# Nanobody variants against a Sclerotiniaceae ubiquitin-like protein

The target was a ubiquitin-like domain-containing protein from Sclerotiniaceae, possibly just one domain of it.

Target sequence: MRSSSRGPETPTPASRESKPEPGTGNDIGANSDKPKTIPIKVVDQQGTEITFKIKRNKPLQKIIDAYCSHKEIRDQKMVRFTFDGDRVQTNDTADSLEMDEEGRIDVFFEQQGGGLDN

Starting nanobody, numbered sequentially rather than by an antibody scheme: QVQLVETGGGLVQAGGSLRLSCAASGSSISTRAMGWFRQAPGKEREFVATILSSGSSTYYADSVKGRFTISRDNGKNMVYLQMHSLKPEDTAIYYCAADGKNHVMIGDDDYYWGQGTQVTVSS

Computed backbone of the complex, before any changes:
């Protein structure tokens, strides 16, 4: 009489089975130069630069949010972000602003830390 | 070229702590930005934290700032995510990611990805 362990293997949650891709000549090793992301440099009034990587079709607001969180800016109305002198709007993307291979956003603080008394 | 393996996930009570590890192999991470992302069921994979190559510049999603700490040990080719004050909404698969450059990794992209480790926070 075989007394074996009875570990029922719980089936893993359904992942889709692998499907063969239609497989068109874009396999692997390809060094596609079509950029899906773009480096965007955010520069403040003191010349400090932080470079963010984001997909060209995603809202630049994501960079603004991460920047403000990193700088501990709780009210985003206290900062202005511009590209080529124009305020970056909520739905702007690198593509909608026609940025080239890289982007630059300038940030200006209205009042931070009680103002600049010097 | 770089392979990433996450460990340290598991089941933990709300309010508890957990530390995730990401072991890199195949190439050095010393010049790369490294990040943690997470994906809860039915949601898109979202940014959690980025750490730049020097280890002194860290960036966090608002939902985890103050509770999570990303760190790295370039000599051991390791990245860590220390999680405190865990909440049920932190339940997700956590992924380690490596970029080829040293930029803040905010968006999901064609990074090198690990296979993920499950974190489940019970109330």
């Amino acid at each position: 009489m075989r007394s074996s362990s009875r570990g029922p293997e719980t089936p893993t949650p359904a992942s889709r089975e692998s499907k063969p891709e239609p497989g068109t000549g874009n396999d692997i090793g390809a060094n596609s130069d079509k950029p899906k992301t773009i480096p965007i440099k955010v520069v403040d009034q003191q010349g400090t630069e932080i470079t963010f990587k984001i997909k060209r079709n995603k809202p630049l607001q994501k960079i603004i949010d991460a920047y403000c969180s990193h700088k501990e800016i709780r009210d985003q109305k206290m900062v202005r972000f511009t590209f080529d002198g124009d305020r970056v709007q909520t739905n702007d993307t690198a593509d909608s602003l026609e940025m080239d291979e890289e982007g630059r956003i300038d940030v200006f603080f209205e009042q931070q830390g009680g103002g600049l008394d010097n | 070229q770089v392979q990433l393996v996450e460990t340290g996930g598991g089941l933990v009570q709300a309010g508890g702590s957990l530390r995730l590890s990401c072991a890199a192999s195949g190439s050095s991470i010393s010049t790369r930005a490294m990040g943690w992302f997470r994906q809860a069921p039915g949601k898109e994979r979202e940014f959690v934290a980025t750490i730049l190559s020097s280890g002194s510049s860290t960036y966090y999603a608002d939902s985890v700032k103050g509770r999570f700490t990303i760190s790295r040990d370039n000599g051991k080719n390791m990245v860590y995510l220390q999680m405190h004050s865990l909440k049920p909404e932190d339940t997700a698969i956590y992924y380690c990611a490596a970029d080829g450059k040293n930029h803040v990794m905010i968006g999901d992209d064609d990074y090198y990805w690990g296979q993920g480790t499950q974190v489940t926070v019970s109330s």

Nothing here was measured: the structures are predictions, and each reported effect rests on a computed score for the interface.

## CDR3 at the target's Thr37 and Thr51–Lys53

Asp109Pro, in CDR3 of the starting design, was predicted to be damaging. The binder's Asp109 had rested against Thr37, in a target loop, and hydrogen-bonded to it. Proline has no polar side chain to make that bond and also restricts the backbone, either of which could explain why the variant could not be placed with confidence.

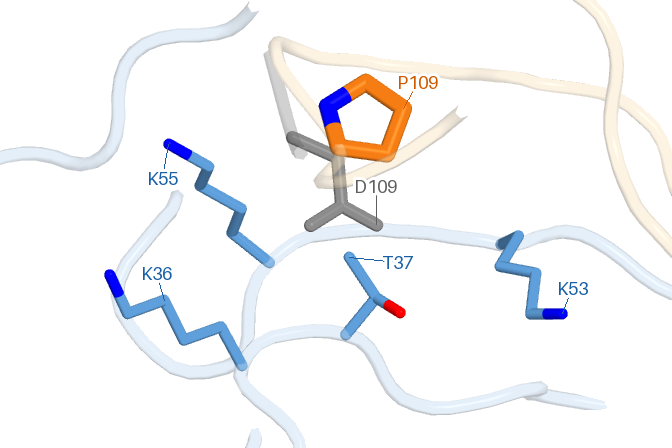
Asp109Pro near the target's Lys36, Thr37, Lys53 and Lys55, with the old side chain gray, the new one orange and target residues blue. Each close-up shows one of several predicted models, with close polar atoms joined by dashes; a bond that most other predictions lack is treated as absent in the text.

With Asp109Gln, predicted binding was much weaker than for the starting design, and no reliable binding mode emerged. Glutamine can form hydrogen bonds, but it is longer and neutral. The site at the target's Thr37, which neighbors Lys36, may prefer a short, negatively charged group.

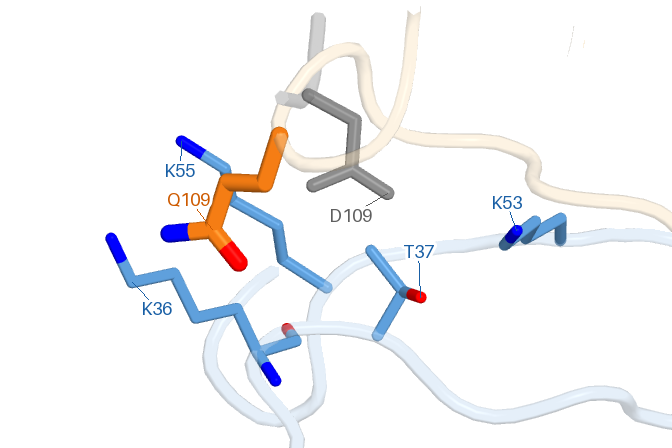
Asp109Gln laid onto the earlier pose, with the target's Lys36, Thr37, Lys53 and Lys55.

Val104Ile, also in CDR3, was far inferior by the score. The binder's Val104 had made backbone-to-backbone hydrogen bonds with Thr51 and Lys53 of a target strand while lying against Phe52. Isoleucine adds just one carbon, yet the variant's position on the target became uncertain, suggesting little spare room where the backbones pair.

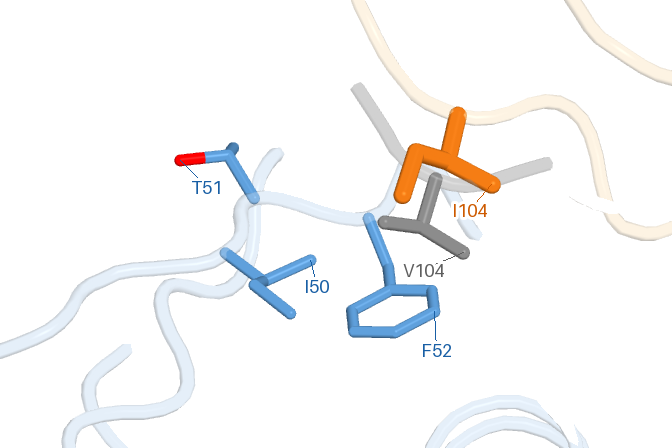
Val104Ile beside the target's Ile50, Thr51 and Phe52.

## CDR2 Tyr59 and CDR3 Asp99

Predicted binding was weaker with Tyr59Leu in CDR2. The binder's Tyr59 had touched Ile50 and Phe52 on the target strand as well as His70 on a helix. Leucine is hydrophobic too, but probably lacks the reach and flat face to span those residues. The variant had no dependable pose.

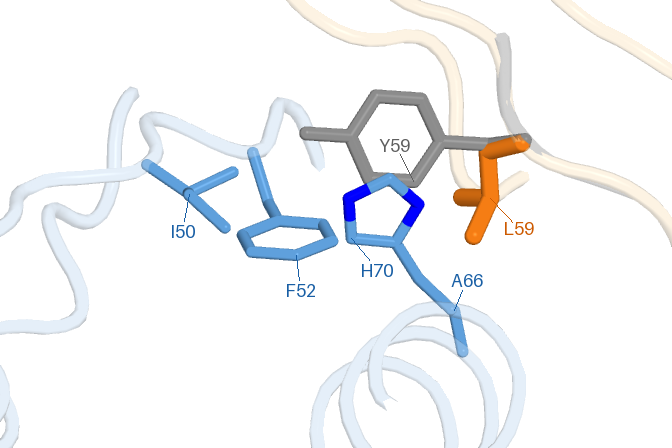
Tyr59Leu laid onto the earlier pose, with the target's Ile50, Phe52, Ala66 and His70.

Asp99His was predicted to be severely damaging. This CDR3 aspartate had formed a salt bridge with the target's Lys53, which a bulkier, mostly neutral histidine cannot reproduce. Loss of the charge pair is a likely cause, although the modelled complex was too uncertain to show what histidine did instead.

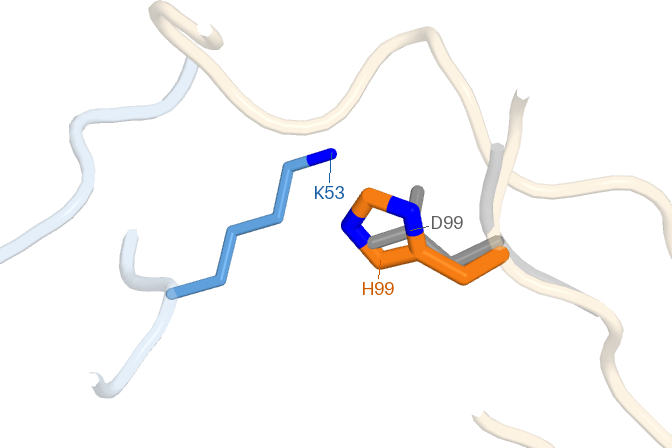
Asp99His laid onto the earlier pose, with the target's Lys53.

Tyr59Lys scored far below the starting design and yielded no trustworthy placement. It swapped the ring that had covered the target's Ile50, Phe52 and His70 for a flexible chain with a positive tip, presumably a poor match for a largely nonpolar patch.

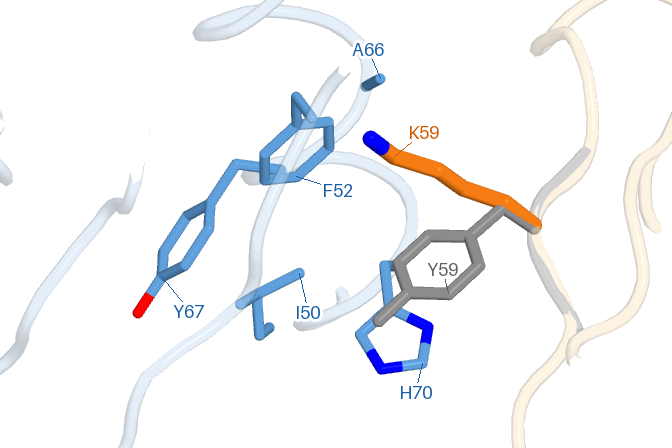
Tyr59Lys laid onto the earlier pose, with the target's Ile50, Phe52, Ala66, Tyr67 and His70.

Tyr59Met was inferior by the score, again without a well-defined pose. Methionine is nonpolar and adaptable, but it apparently could not replace the tyrosine against the target's Ile50, Phe52 and His70. Together with the leucine result, this suggested that ring shape mattered beyond hydrophobicity alone.

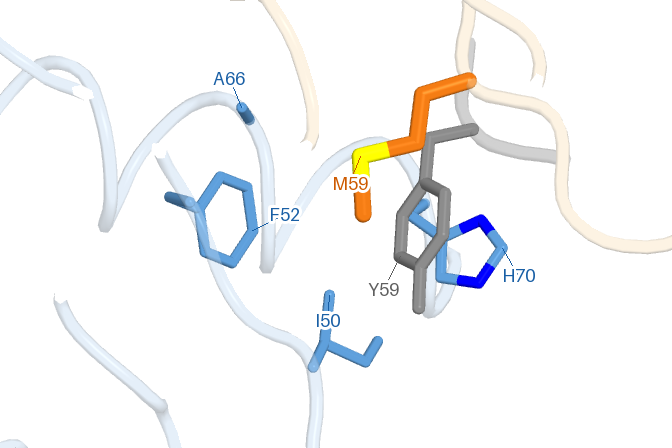
Tyr59Met beside the target's Ile50, Phe52, Ala66 and His70.

## CDR1 and CDR2

Arg32Ala, in CDR1, was predicted to be advantageous, and the variant became the working design. Neither the arginine nor the alanine touched the target consistently, so direct contacts do not explain the gain. The pose did shift, and removing a long, positive side chain may have eased the approach to a lysine-rich surface.

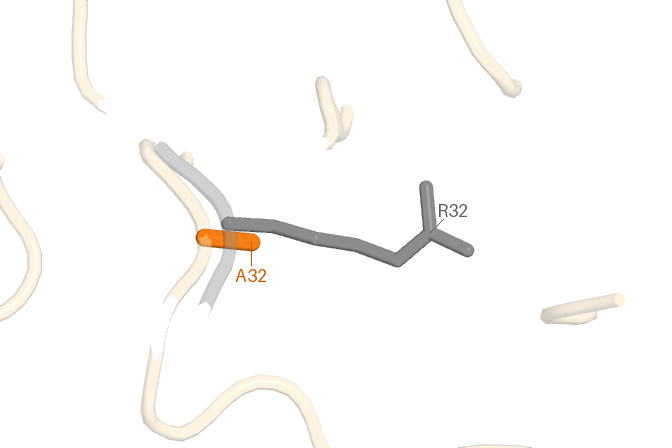
Arg32Ala, with no target residue close enough to be drawn.

Adding Tyr59Asp to this working design weakened predicted binding. Where the tyrosine had met the target's Ile50, Phe52 and His70, the short, charged aspartate made no lasting contact, which probably left that patch uncovered. The binder also moved, and its framework residue Lys65 lost a hydrogen bond to the backbone of the target's Ser69.

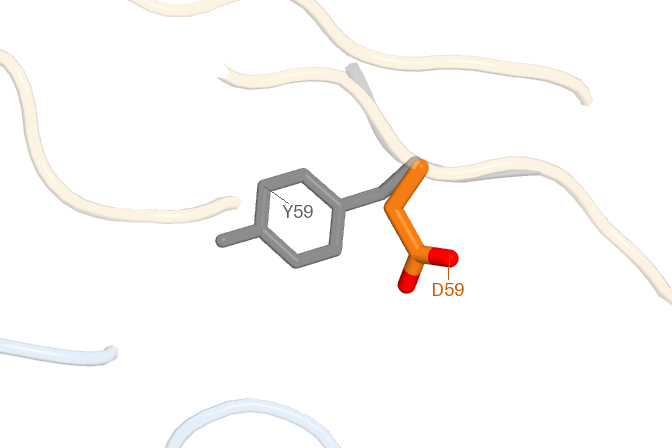
Tyr59Asp with the old binder laid onto the new pose and no target residue near enough to draw.

## CDR3 along the target strand and adjoining loops

Asp109Gln, now tested alongside Ala32, was far inferior to the working design by the score. In a shifted pose, the glutamine still leaned on the target's Thr37 but lacked the hydrogen bond that aspartate had made. Simply touching that loop did not appear to be enough.

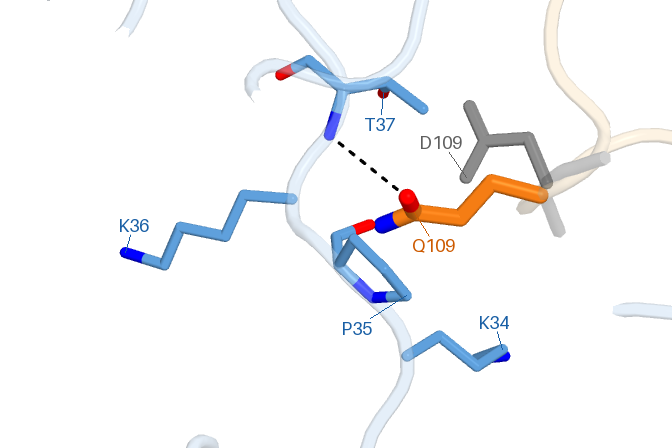
Asp109Gln with the old binder laid onto the new pose, near the target's Lys34, Pro35, Lys36 and Thr37.

On the same background, Val104Ile made predicted binding much weaker. Valine had paired with the backbone of the target's Thr51 and Lys53 and contacted Phe52, whereas the isoleucine variant again could not be positioned reliably. The repeat supported the idea of a tight size limit here.

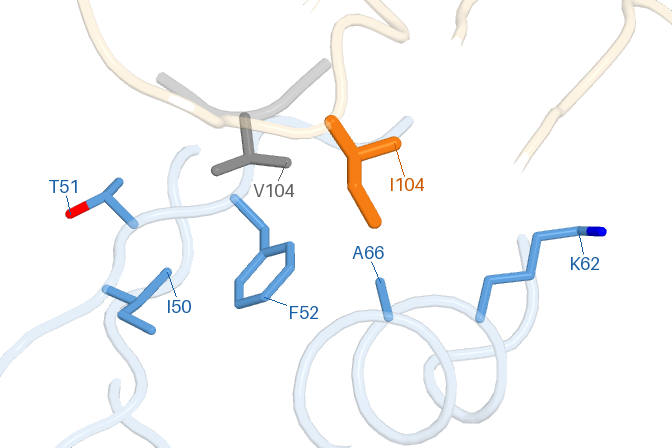
Val104Ile among the target's Ile50, Thr51, Phe52, Lys62 and Ala66.

Asp99Asn was predicted to be highly damaging to the working design, and its binding mode was unresolved. Asparagine keeps nearly the shape of aspartate but drops the charge needed for a salt bridge with the target's Lys53. As with histidine, the missing negative charge was the most plausible cause.

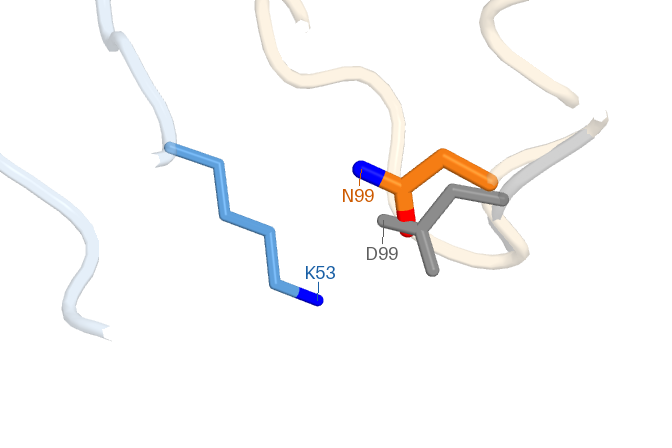
Asp99Asn laid onto the earlier pose, with the target's Lys53.

Gly107Ser gave stronger predicted binding and was carried forward, making Arg32Ala/Gly107Ser the working design. The CDR3 glycine had offered only a backbone hydrogen bond with the target's Lys53. Serine kept it, settled against Ile54 and Lys55, and hydrogen-bonded to the Lys55 backbone, so a small polar side chain seemed to extend the grip along the strand.

The pose shifted as well. The binder's Asp109 gained a salt bridge with the target's Lys53, and the binder's Lys65 traded its hydrogen bond to the backbone of the target's Ser69 for packing against that residue.

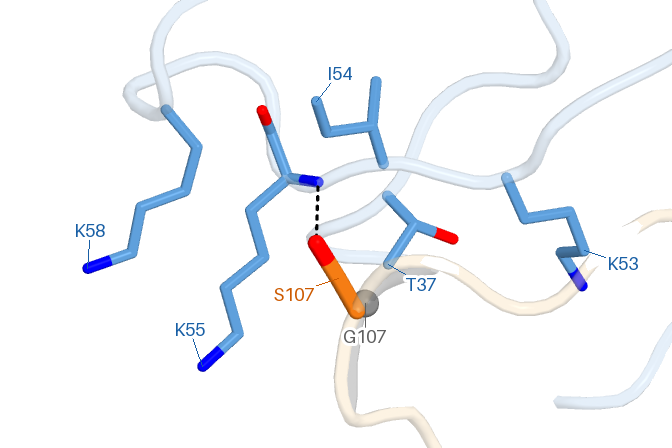
Gly107Ser with the old binder laid onto the new pose, near the target's Thr37, Lys53, Ile54, Lys55 and Lys58.

## CDR2 at the target helix

Tyr59Asp fell far below the new working design by the score. Here the tyrosine had hydrogen-bonded to the target's His70 in addition to covering Ile50, Phe52 and His70. Aspartate touched Ser69 and His70 and hydrogen-bonded to Ser69, but no longer reached the two strand residues.

In the altered pose, the binder's Leu52 and Val104 met the target's His70, its Ile106 met Ile63, and its Asp62 moved away from the like-charged target Asp65. These changes apparently could not offset losing the ring. The binder's Ile106 also gave up a backbone hydrogen bond with the target's Lys53, and its Lys65 came off Ser69.

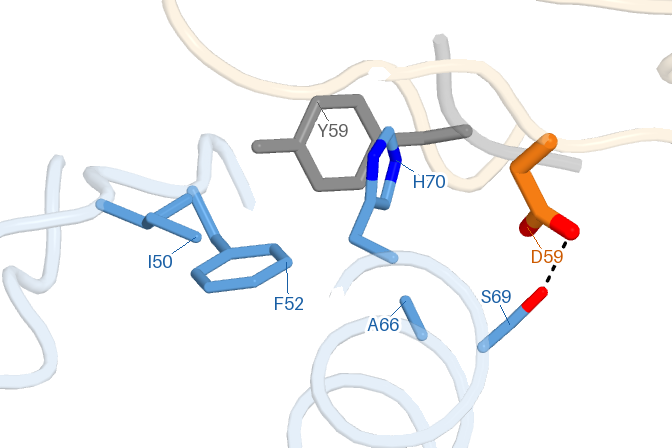
Tyr59Asp beside the target's Ile50, Phe52, Ala66, Ser69 and His70.

## CDR3 positions 107 and 110

Predicted binding was much weaker with Ser107Ile, which left the nanobody without a credible pose. Serine had fitted against the target's Ile54 and Lys55, with hydrogen bonds to the backbone of Lys53 and Lys55. A branched, nonpolar side chain probably crowded this site and offered nothing to its polar groups.

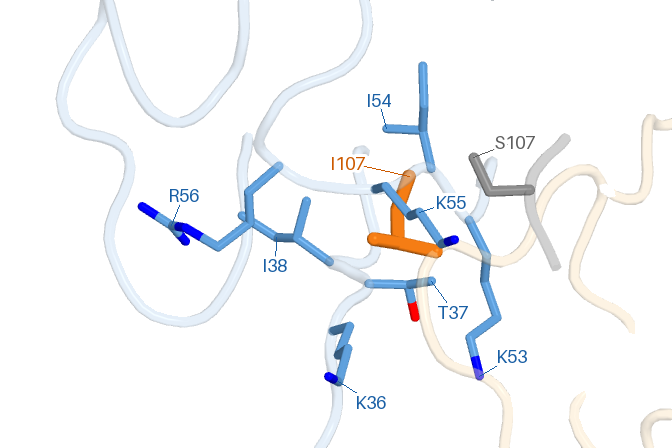
Ser107Ile laid onto the earlier pose, with target residues including Thr37, Lys53, Ile54 and Lys55.

Asp110Thr was predicted to be damaging. Neither residue kept a stable contact with the target, and the only change at the interface was added packing of the binder's Ile106 on the target's Ile63. The contacts leave the result unexplained, though losing a negative charge near a basic surface may have contributed.

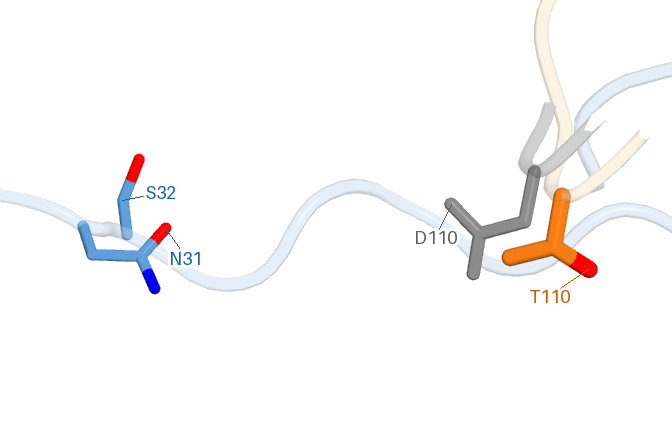
Asp110Thr near the target's Asn31 and Ser32.

Ser107Asp was superior by the score and replaced the serine in the working design. Aspartate retained the hydrogen bonds to the backbone of the target's Lys53 and Lys55 and the packing on Ile54 and Lys55, and it added a salt bridge with Lys62 of the target helix. It likely suited the site by supplying a complementary charge while staying compact and polar.

With the accompanying shift in pose, the binder's Val2, Ile29 and Ala32 came to rest on the target's loop residue Ile28, while the binder's Asp109 lost its salt bridge with the target's Lys53.

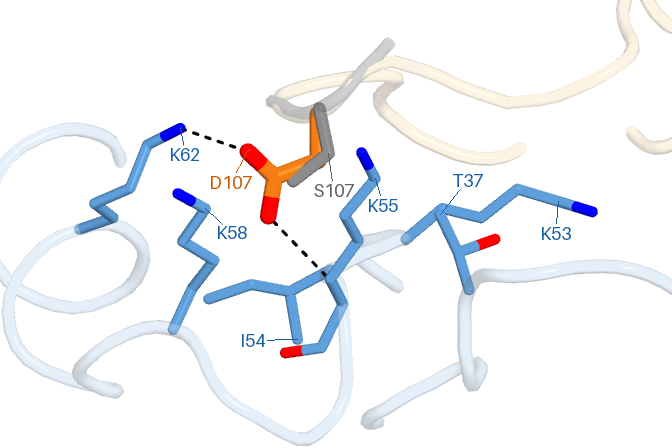
Ser107Asp among the target's Thr37, Lys53, Ile54, Lys55, Lys58 and Lys62.

## Position 59 between strand and helix

With Ala32 and Asp107 in place, Tyr59Asp made predicted binding far weaker and was not kept. Aspartate again exchanged the tyrosine's contacts with the target's Ile50 and Phe52 for packing and a hydrogen bond at Ser69, while still touching His70. As the binder moved, its Leu52 and Val104 packed on the target's His70 and its Ser57 hydrogen-bonded to it, but its Val2, Ile29 and Ala32 all left the target's Ile28. The ring thus seemed to help orient the whole nanobody.

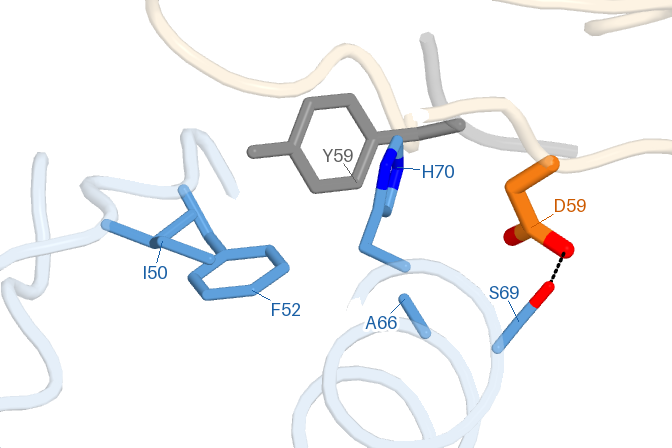
Tyr59Asp with the target's Ile50, Phe52, Ala66, Ser69 and His70.

## The interface as a whole

The best design overall was Arg32Ala/Gly107Asp relative to the start. Its predicted binding was far stronger than the starting nanobody's, and its interface was modelled with confidence.

Final sequence: QVQLVETGGGLVQAGGSLRLSCAASGSSISTAAMGWFRQAPGKEREFVATILSSGSSTYYADSVKGRFTISRDNGKNMVYLQMHSLKPEDTAIYYCAADGKNHVMIDDDDYYWGQGTQVTVSS

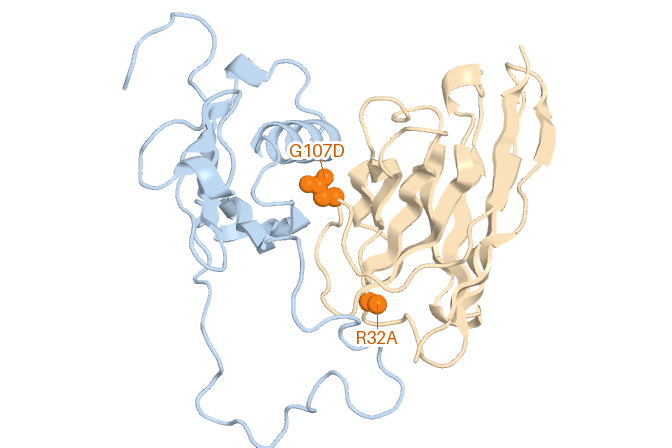
The final complex, with the target pale blue, the binder pale orange and the side chains that differ from the start as orange spheres.

The predictions favored a CDR3 that paired with the target's Thr51–Lys53 backbone through binder residues 104, 106 and 107. Valine fitted at 104, where even isoleucine was disfavored. The binder's Ile106, never varied, packed against the target's Phe52, Ile54, Lys62 and Ile63. In CDR2, the aromatic Tyr59 covered the target's Ile50, Phe52 and His70, and outscored leucine, methionine, lysine and aspartate.

Around this core, the predictions favored short acidic side chains facing the target's lysines. In the final model, the binder's Asp99 paired with Lys53, Asp107 with Lys62 and Asp110 with Lys36, while Asp109 hydrogen-bonded to the target's Lys36–Thr37 loop. In CDR1, alanine was preferred to arginine at 32 and ended up against the target's Ile28.

The changes to avoid, on these predictions, were removing the ring at binder position 59, enlarging the side chain at 104, placing a bulky nonpolar residue at 107, and giving up the negative charge at 99, 109 or 110.